# Design review: a minibinder for a bacterial TIR domain protein

The target is a Toll/interleukin-1 receptor (TIR) domain-containing protein from Acidobacteriota, possibly one domain of the full protein.

Target sequence: MVGKKKVTERYMSYRIFISSAQGDGDLARDLAKRLEKAGLEVLMPAESPGENVVAKINSNLRKADEVIVIFTNNSIDSKSLLFEMGAATSLEKQVTPIIQGVEPEKLPMLIKQMEYVRYSDLERYISKLKQRANVSSEAA

The site is mostly helical, with hydrophobic side chains among polar and charged ones. The binder is a 66-residue miniprotein that meets it mainly through helices 1 and 3 and an N-terminal loop.

Starting design and first baseline: SNFFYGKSAREVKEIFLQLLVDFVIEKLGPTPEILRQLEEVKRKARPLTPAQVKDLVFEFVERVLN

The two are predicted to dock like this:
């Protein structure tokens, strides 16, 4: 276990990567801020315009213990985002789709079959995420 | 959660390969050459484990998108 704050515990051994479509950047940054305030380490969202899917896989997906994939009405049909979700799953990462503003009947079947999280339930999800991060830290 | 949960090894491979096909066609279009290469990847994947298919898919994406 590495580097705890007295007020907010740091879970330095559990890395979270947030994947989102380009038009959903503000939402991804808001989520990252909330996770960091909860003491969780968030891998930097891709800020480089030239970074491609391969670079994301080799740098961010491979480093992460959990991958959050944000879907909105802007991005629910994104084949790139669905492939990134599949890639994260194939790397045996913990994968959580977070849904903002998409009606349940419009979700792809693959997402409907998962334990996805609505953005309105984010605080409950963060509590579960902190529990997973604690278990990972204790095993180390 | 794993969206492959409860699926056989064959089903996992087929789902991931379909995600690859959809992504590649969206990025590069369904040209005869791209379709041929996608069929070759699917053929090579047939005897492989899901972990090996992962490596095959990542190598393919690197080659055709870079």
């Amino acid at each position: 276990m590495v580097g705890k704050k007295k007020v907010t515990e740091r879970y330095m051994s559990y890395r979270i990567f947030i994947s989102s479509a380009q038009g959903d950047g503000d939402l991804a940054r808001d989520l990252a801020k909330r996770l960091e305030k909860a003491g969780l380490e968030v891998l930097m969202p891709a800020e480089s315009p030239g970074e491609n899917v391969v670079a994301k896989i080799n740098s961010n997906l491979r480093k992460a213990d959990e991958v959050i994939v944000i879907f909105t009405n802007n991005s629910i049909d994104s084949k790139s985002l669905l492939f990134e979700m599949g890639a994260a799953t194939s790397l045996e990462k913990q994968v959580t789709p977070i849904i903002q503003g998409v009606e349940p009947e419009k979700l792809p079947m693959l997402i409907k079959q998962m334990e996805y999280v609505r953005y309105s339930d984010l605080e409950r999800y963060i509590s579960k995420l902190k529990q997973r991060a604690n278990v990972s830290s204790e095993a180390a | 959660s794993n969206f492959f949960y409860g699926k056989s090894a064959r089903e996992v491979k087929e789902i991931f390969l379909q995600l690859l096909v959809d992504f590649v066609i969206e990025k590069l279009g369904p040209t005869p050459e791209i379709l041929r290469q996608l069929e070759e990847v699917k053929r090579k994947a047939r005897p492989l484990t899901p972990a090996q298919v992962k490596d095959l898919v990542f190598e393919f994406v690197e080659r055709v998108l870079n």

All structures are predicted, and each change in binding reflects how a model scores that mutant's interface, not a measurement.

## 1. V57T

Binder V57, in helix 3, rests against target F83. With threonine, computed binding goes down sharply, and the model cannot place the binder reliably. The two side chains are similar in size, so the likely cost is a hydroxyl in a hydrophobic contact.

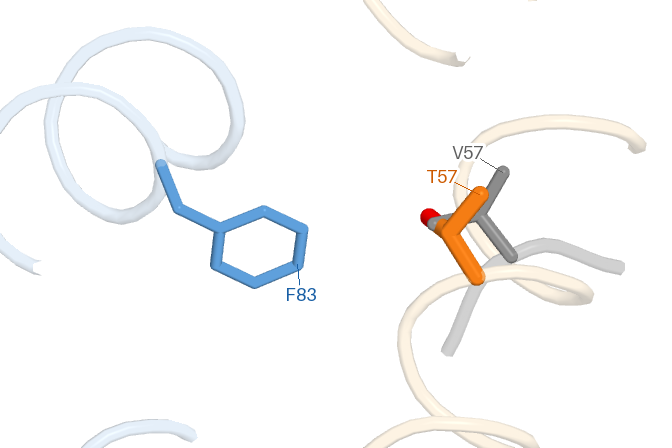
V57T beside target F83, with the old side chain gray, the new one orange and the target blue. Dashes in these pictures mark polar contacts in a single prediction; the discussion ignores those that don't recur across predictions.

## 2. D22K and L65G

Binder D22, in helix 1, touches target K79, while L65 in helix 3 has no lasting contact. The mutant is far inferior by the score and has no dependable pose. Repulsion between lysines is plausible, but glycine could also weaken helix 3.

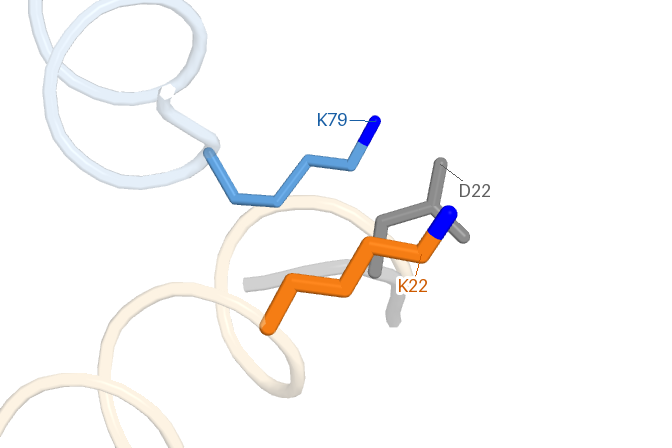
D22K beside target K79.

## 3. F3L and E26G

In the binder's loop, F3 contacts target M85, G86, T89, L110 and M114. Binder E26, in helix 1, touches target K79. Computed binding goes up, and both mutations enter the baseline.

L3 keeps all of those loop contacts except target G86, G26 has no steady partner, and binder F4 gains target S90. Leucine may fit this largely hydrophobic patch more easily, though neither mutation can be credited alone.

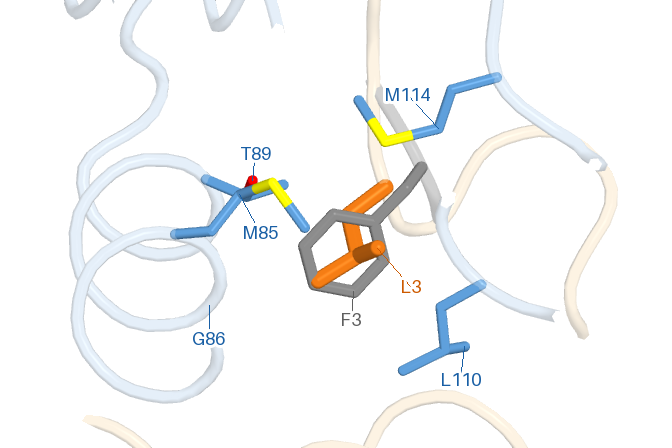
F3L among target M85, G86, T89, L110 and M114.

## 4. S1D

In the baseline, the binder's N-terminal S1 forms a backbone-to-backbone hydrogen bond with target V95. Aspartate sends computed binding far down, leaving the pose uncertain. Its charge may disturb the pairing, but a backbone contact does not itself explain a side-chain preference.

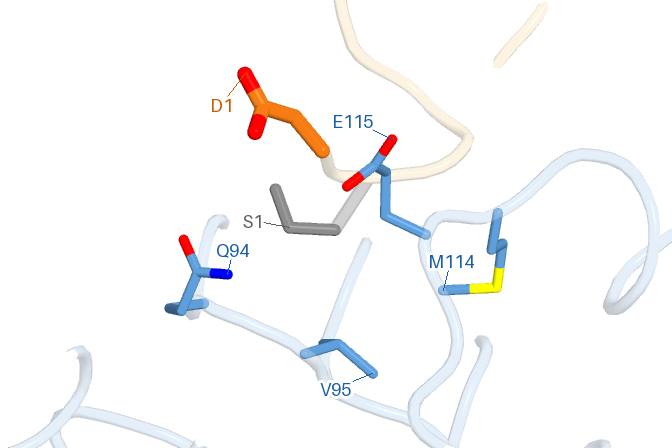
S1D near target Q94, V95, M114 and E115.

## 5. F23Q and V61A

Binder F23, in helix 1, lies against target V53, K79, S80 and F83, and binder V61 meets the same F83 from helix 3. By the score, this mutant is much inferior, and no reliable complex emerges. Both mutations remove hydrophobic surface around target F83, which probably loosens the packing.

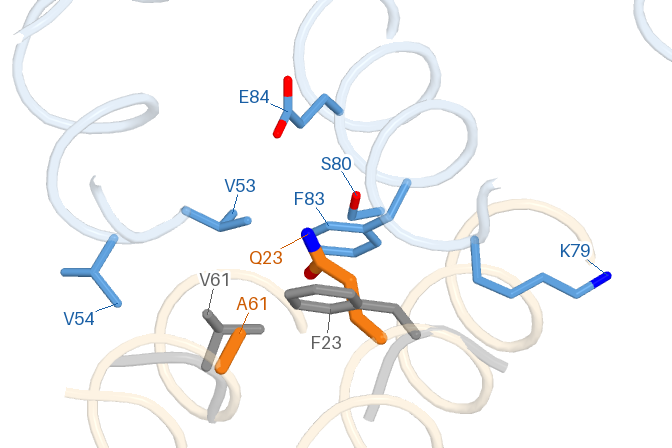
F23Q and V61A laid onto the baseline pose, near target V53, K79, S80 and F83.

## 6. D22E

Glutamate lengthens binder D22, a neighbor of target K79, by one methylene. Computed binding drops steeply, and the binder's placement becomes doubtful. Negative charge alone is evidently not enough; the shorter reach of aspartate may matter, though the contacts do not explain so large a loss.

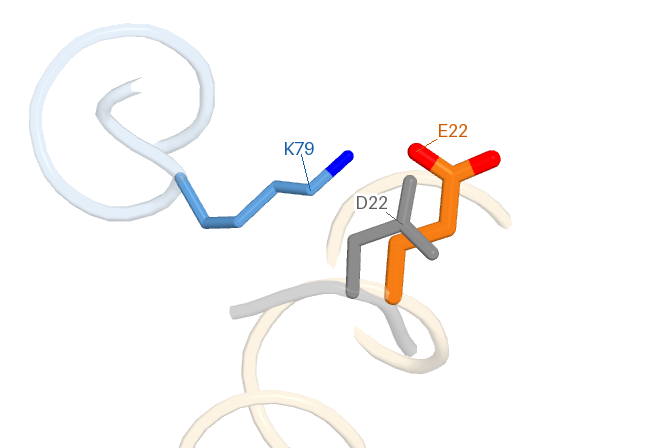
D22E beside target K79.

## 7. L3M and F16Y

Binder L3 touches target M85, T89, L110 and M114, while binder F16, in helix 1, covers target F83, G86, A87 and S90. The pair is far inferior to the baseline by the score, with no trustworthy pose. A ring lying over glycine and alanine may have little room for a hydroxyl, although methionine could contribute too.

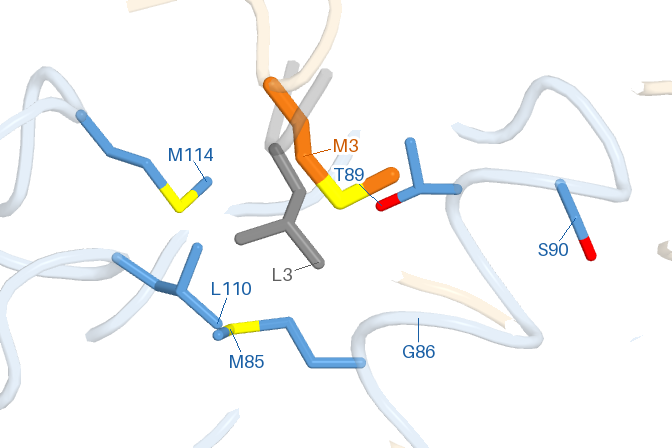
L3M laid onto the baseline pose, near target M85, T89, L110 and M114.

## 8. K54F

Binder K54, in helix 3, contacts target S90 and L91. The mutant is superior by the score, so K54F is carried forward.

F54 reaches target N58, L61, R62, A87 and L91. Binder P50 gains packing and a backbone hydrogen bond with target S90, and binder D55 forms a salt bridge with target R62. Binder F4, L19 and F23 lose target S90, F83 and V53, respectively. The ring probably suits this leucine- and alanine-lined surface better than a charged lysine, letting helix 3 settle closer.

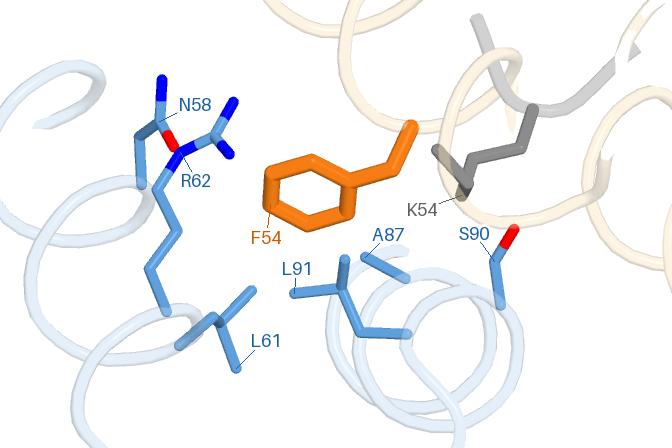
K54F among target N58, L61, R62, A87, S90 and L91.

## 9. L19T and F54Y

Binder L19, in helix 1, touches target L82 and L110, and binder F54 occupies the patch around target L61 and L91. Computed binding holds about level, and the baseline stays.

Y54 keeps the ring's contacts and adds hydrogen bonds to target N58, while T19 meets target L82 and F83. The new bonds may only repay the cost of taking a hydroxyl out of water, or the mutations may offset each other.

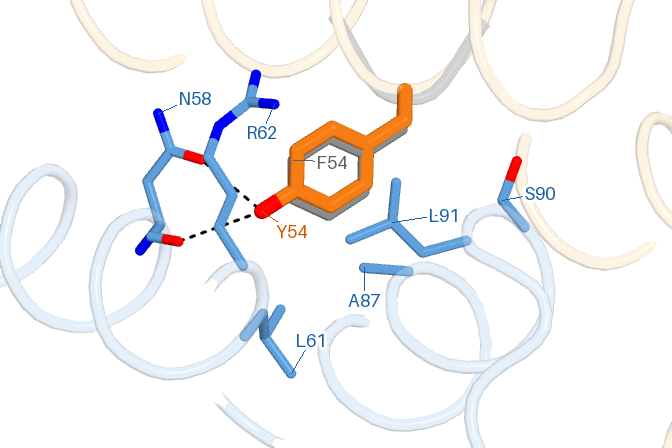
F54Y among target N58, L61, R62, A87 and L91.

## 10. L3Y and L19Y

Binder L3 sits on target M85, T89, L110 and M114, and binder L19 on target L82 and L110. The score barely separates this mutant from the baseline, which is retained.

Y3 leaves its patch to touch target E92 and hydrogen-bond to the backbone of target S90, which loses its bond to binder P50. Y19 contacts target L82 and M85. Both positions seem able to trade one set of contacts for another.

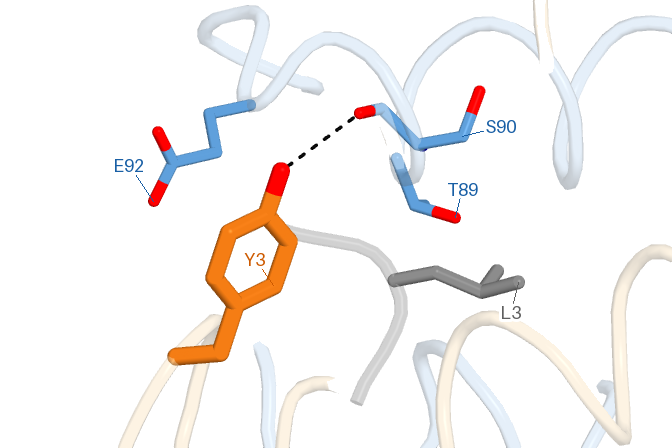
L3Y near target T89, S90 and E92, with the old binder laid onto the new pose.

## 11. N2P

Binder N2, in the loop, only grazes target T89, K93 and M114. Proline leaves computed binding essentially unchanged and is not kept. P2 contacts target E92, and binder F4 gains target M114. The asparagine probably contributes little.

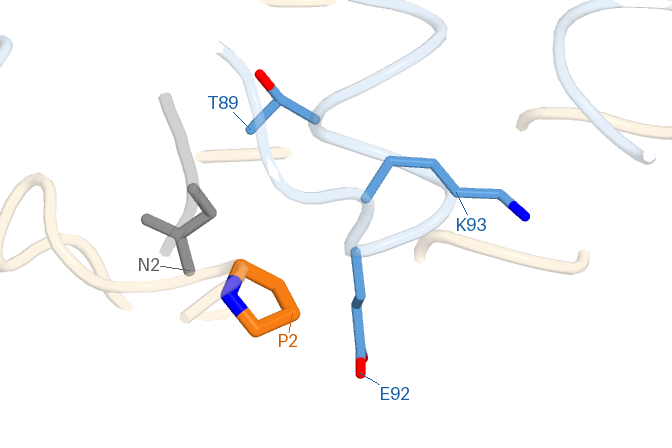
N2P near target T89, E92 and K93.

## 12. L19I and F58D

Binder L19 contacts target L82 and L110, while binder F58, in helix 3, nestles among target V54, I57, N58, L61, F83 and A87. Computed binding falls a long way, and the model finds no convincing pose. Position 19 has accepted other residues, so the likelier cause is a charge replacing the ring in a mostly hydrophobic pocket.

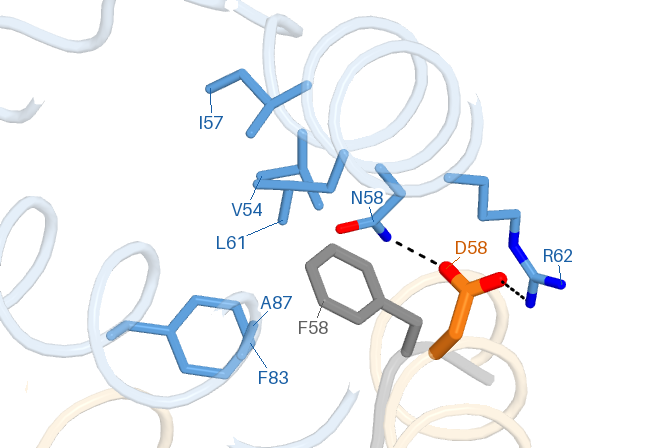
F58D among target V54, I57, N58, L61, F83 and A87.

## 13. L3Y and E62Q

Binder L3 lies on target M85, T89, L110 and M114. In helix 3, binder E62 touches target V54 and A55 and hydrogen-bonds to target N58. The mutant is comparable by the score, and the baseline stands.

Y3 retains only target M114, and Q62 just brushes target N52, V54 and A55. The lost contacts appear dispensable here.

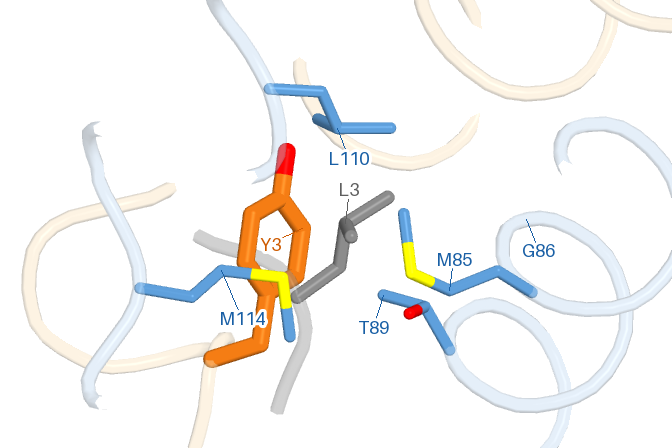
L3Y near target M85, T89, L110 and M114.

## 14. F16V and F23W

Binder F16 covers target F83, G86, A87 and S90, and binder F23 meets target S80 and F83. A large fall in computed binding follows, with no secure placement. Valine may leave a gap, tryptophan may crowd its neighbors, or both.

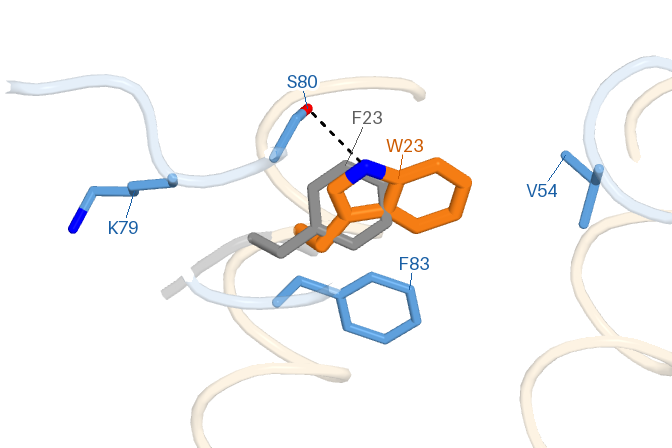
F23W near target V54, K79, S80 and F83.

## 15. F23W and F58S

Binder F23 touches target S80 and F83, while binder F58 fills the pocket that includes target I57, L61 and F83. This combination is greatly inferior by the score.

W23 contacts target V53, K79, S80 and F83, but S58 scarcely reaches target V54. Binder F54 loses target L61, and binder E62 loses target V54 and A55. The emptied pocket is the likelier cause, although tryptophan is never tested alone.

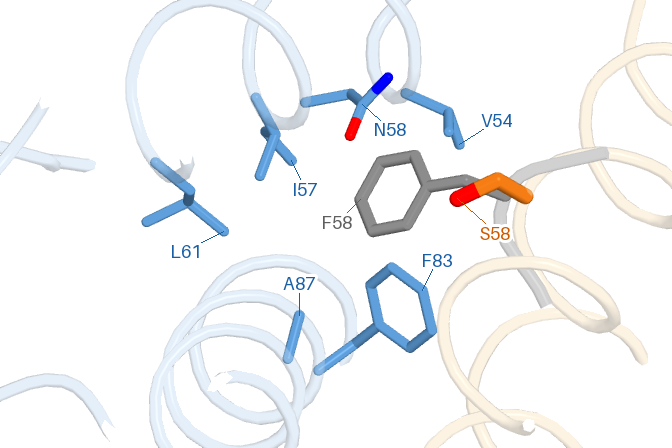
F58S among target V54, I57, N58, L61, F83 and A87.

## 16. F23L

Leucine replaces binder F23, which rests on target S80 and F83. Computed binding stays about the same, so the baseline remains. L23 keeps both contacts and adds target K79, while binder E62 loses target A55 and its hydrogen bond to target N58. A medium-sized hydrophobic side chain seems sufficient at position 23.

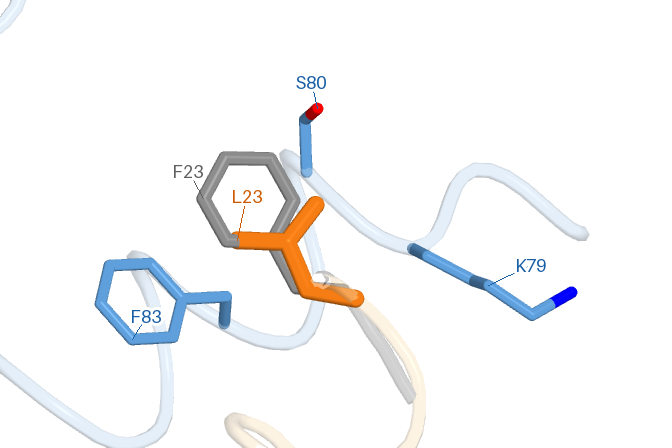
F23L beside target K79, S80 and F83.

## Final design and what the target favors

The best design carries F3L, E26G and K54F, and its computed binding is far above that of the starting design.

Final sequence: SNLFYGKSAREVKEIFLQLLVDFVIGKLGPTPEILRQLEEVKRKARPLTPAQVFDLVFEFVERVLN

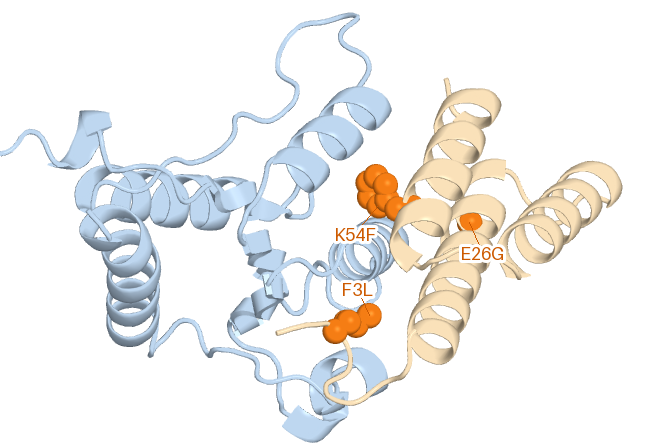
The final complex, with the target pale blue, the binder pale orange and the side chains that differ from the start as orange spheres.

The predictions favor hydrophobic coverage of target F83 and A87 from two helices. Binder F16, L20, F23, V57 and F58 surround target F83, and an aromatic ring at binder position 54 extends the interface over target L61 and L91. Beside that ring, binder D55 pairs with target R62 and binder P50 bonds to target S90.

On the binder, they favor keeping valine at 57, aspartate at 22 and phenylalanine at 16 and 58, though the evidence for those two rings comes from double mutants. Position 23 accepts phenylalanine or leucine, and positions 2, 3, 19 and 62 appear more forgiving.

The predictions disfavor S1D, D22E and V57T individually, as well as every tested pair that alters F16, makes position 58 small and polar, or puts glutamine or tryptophan at 23.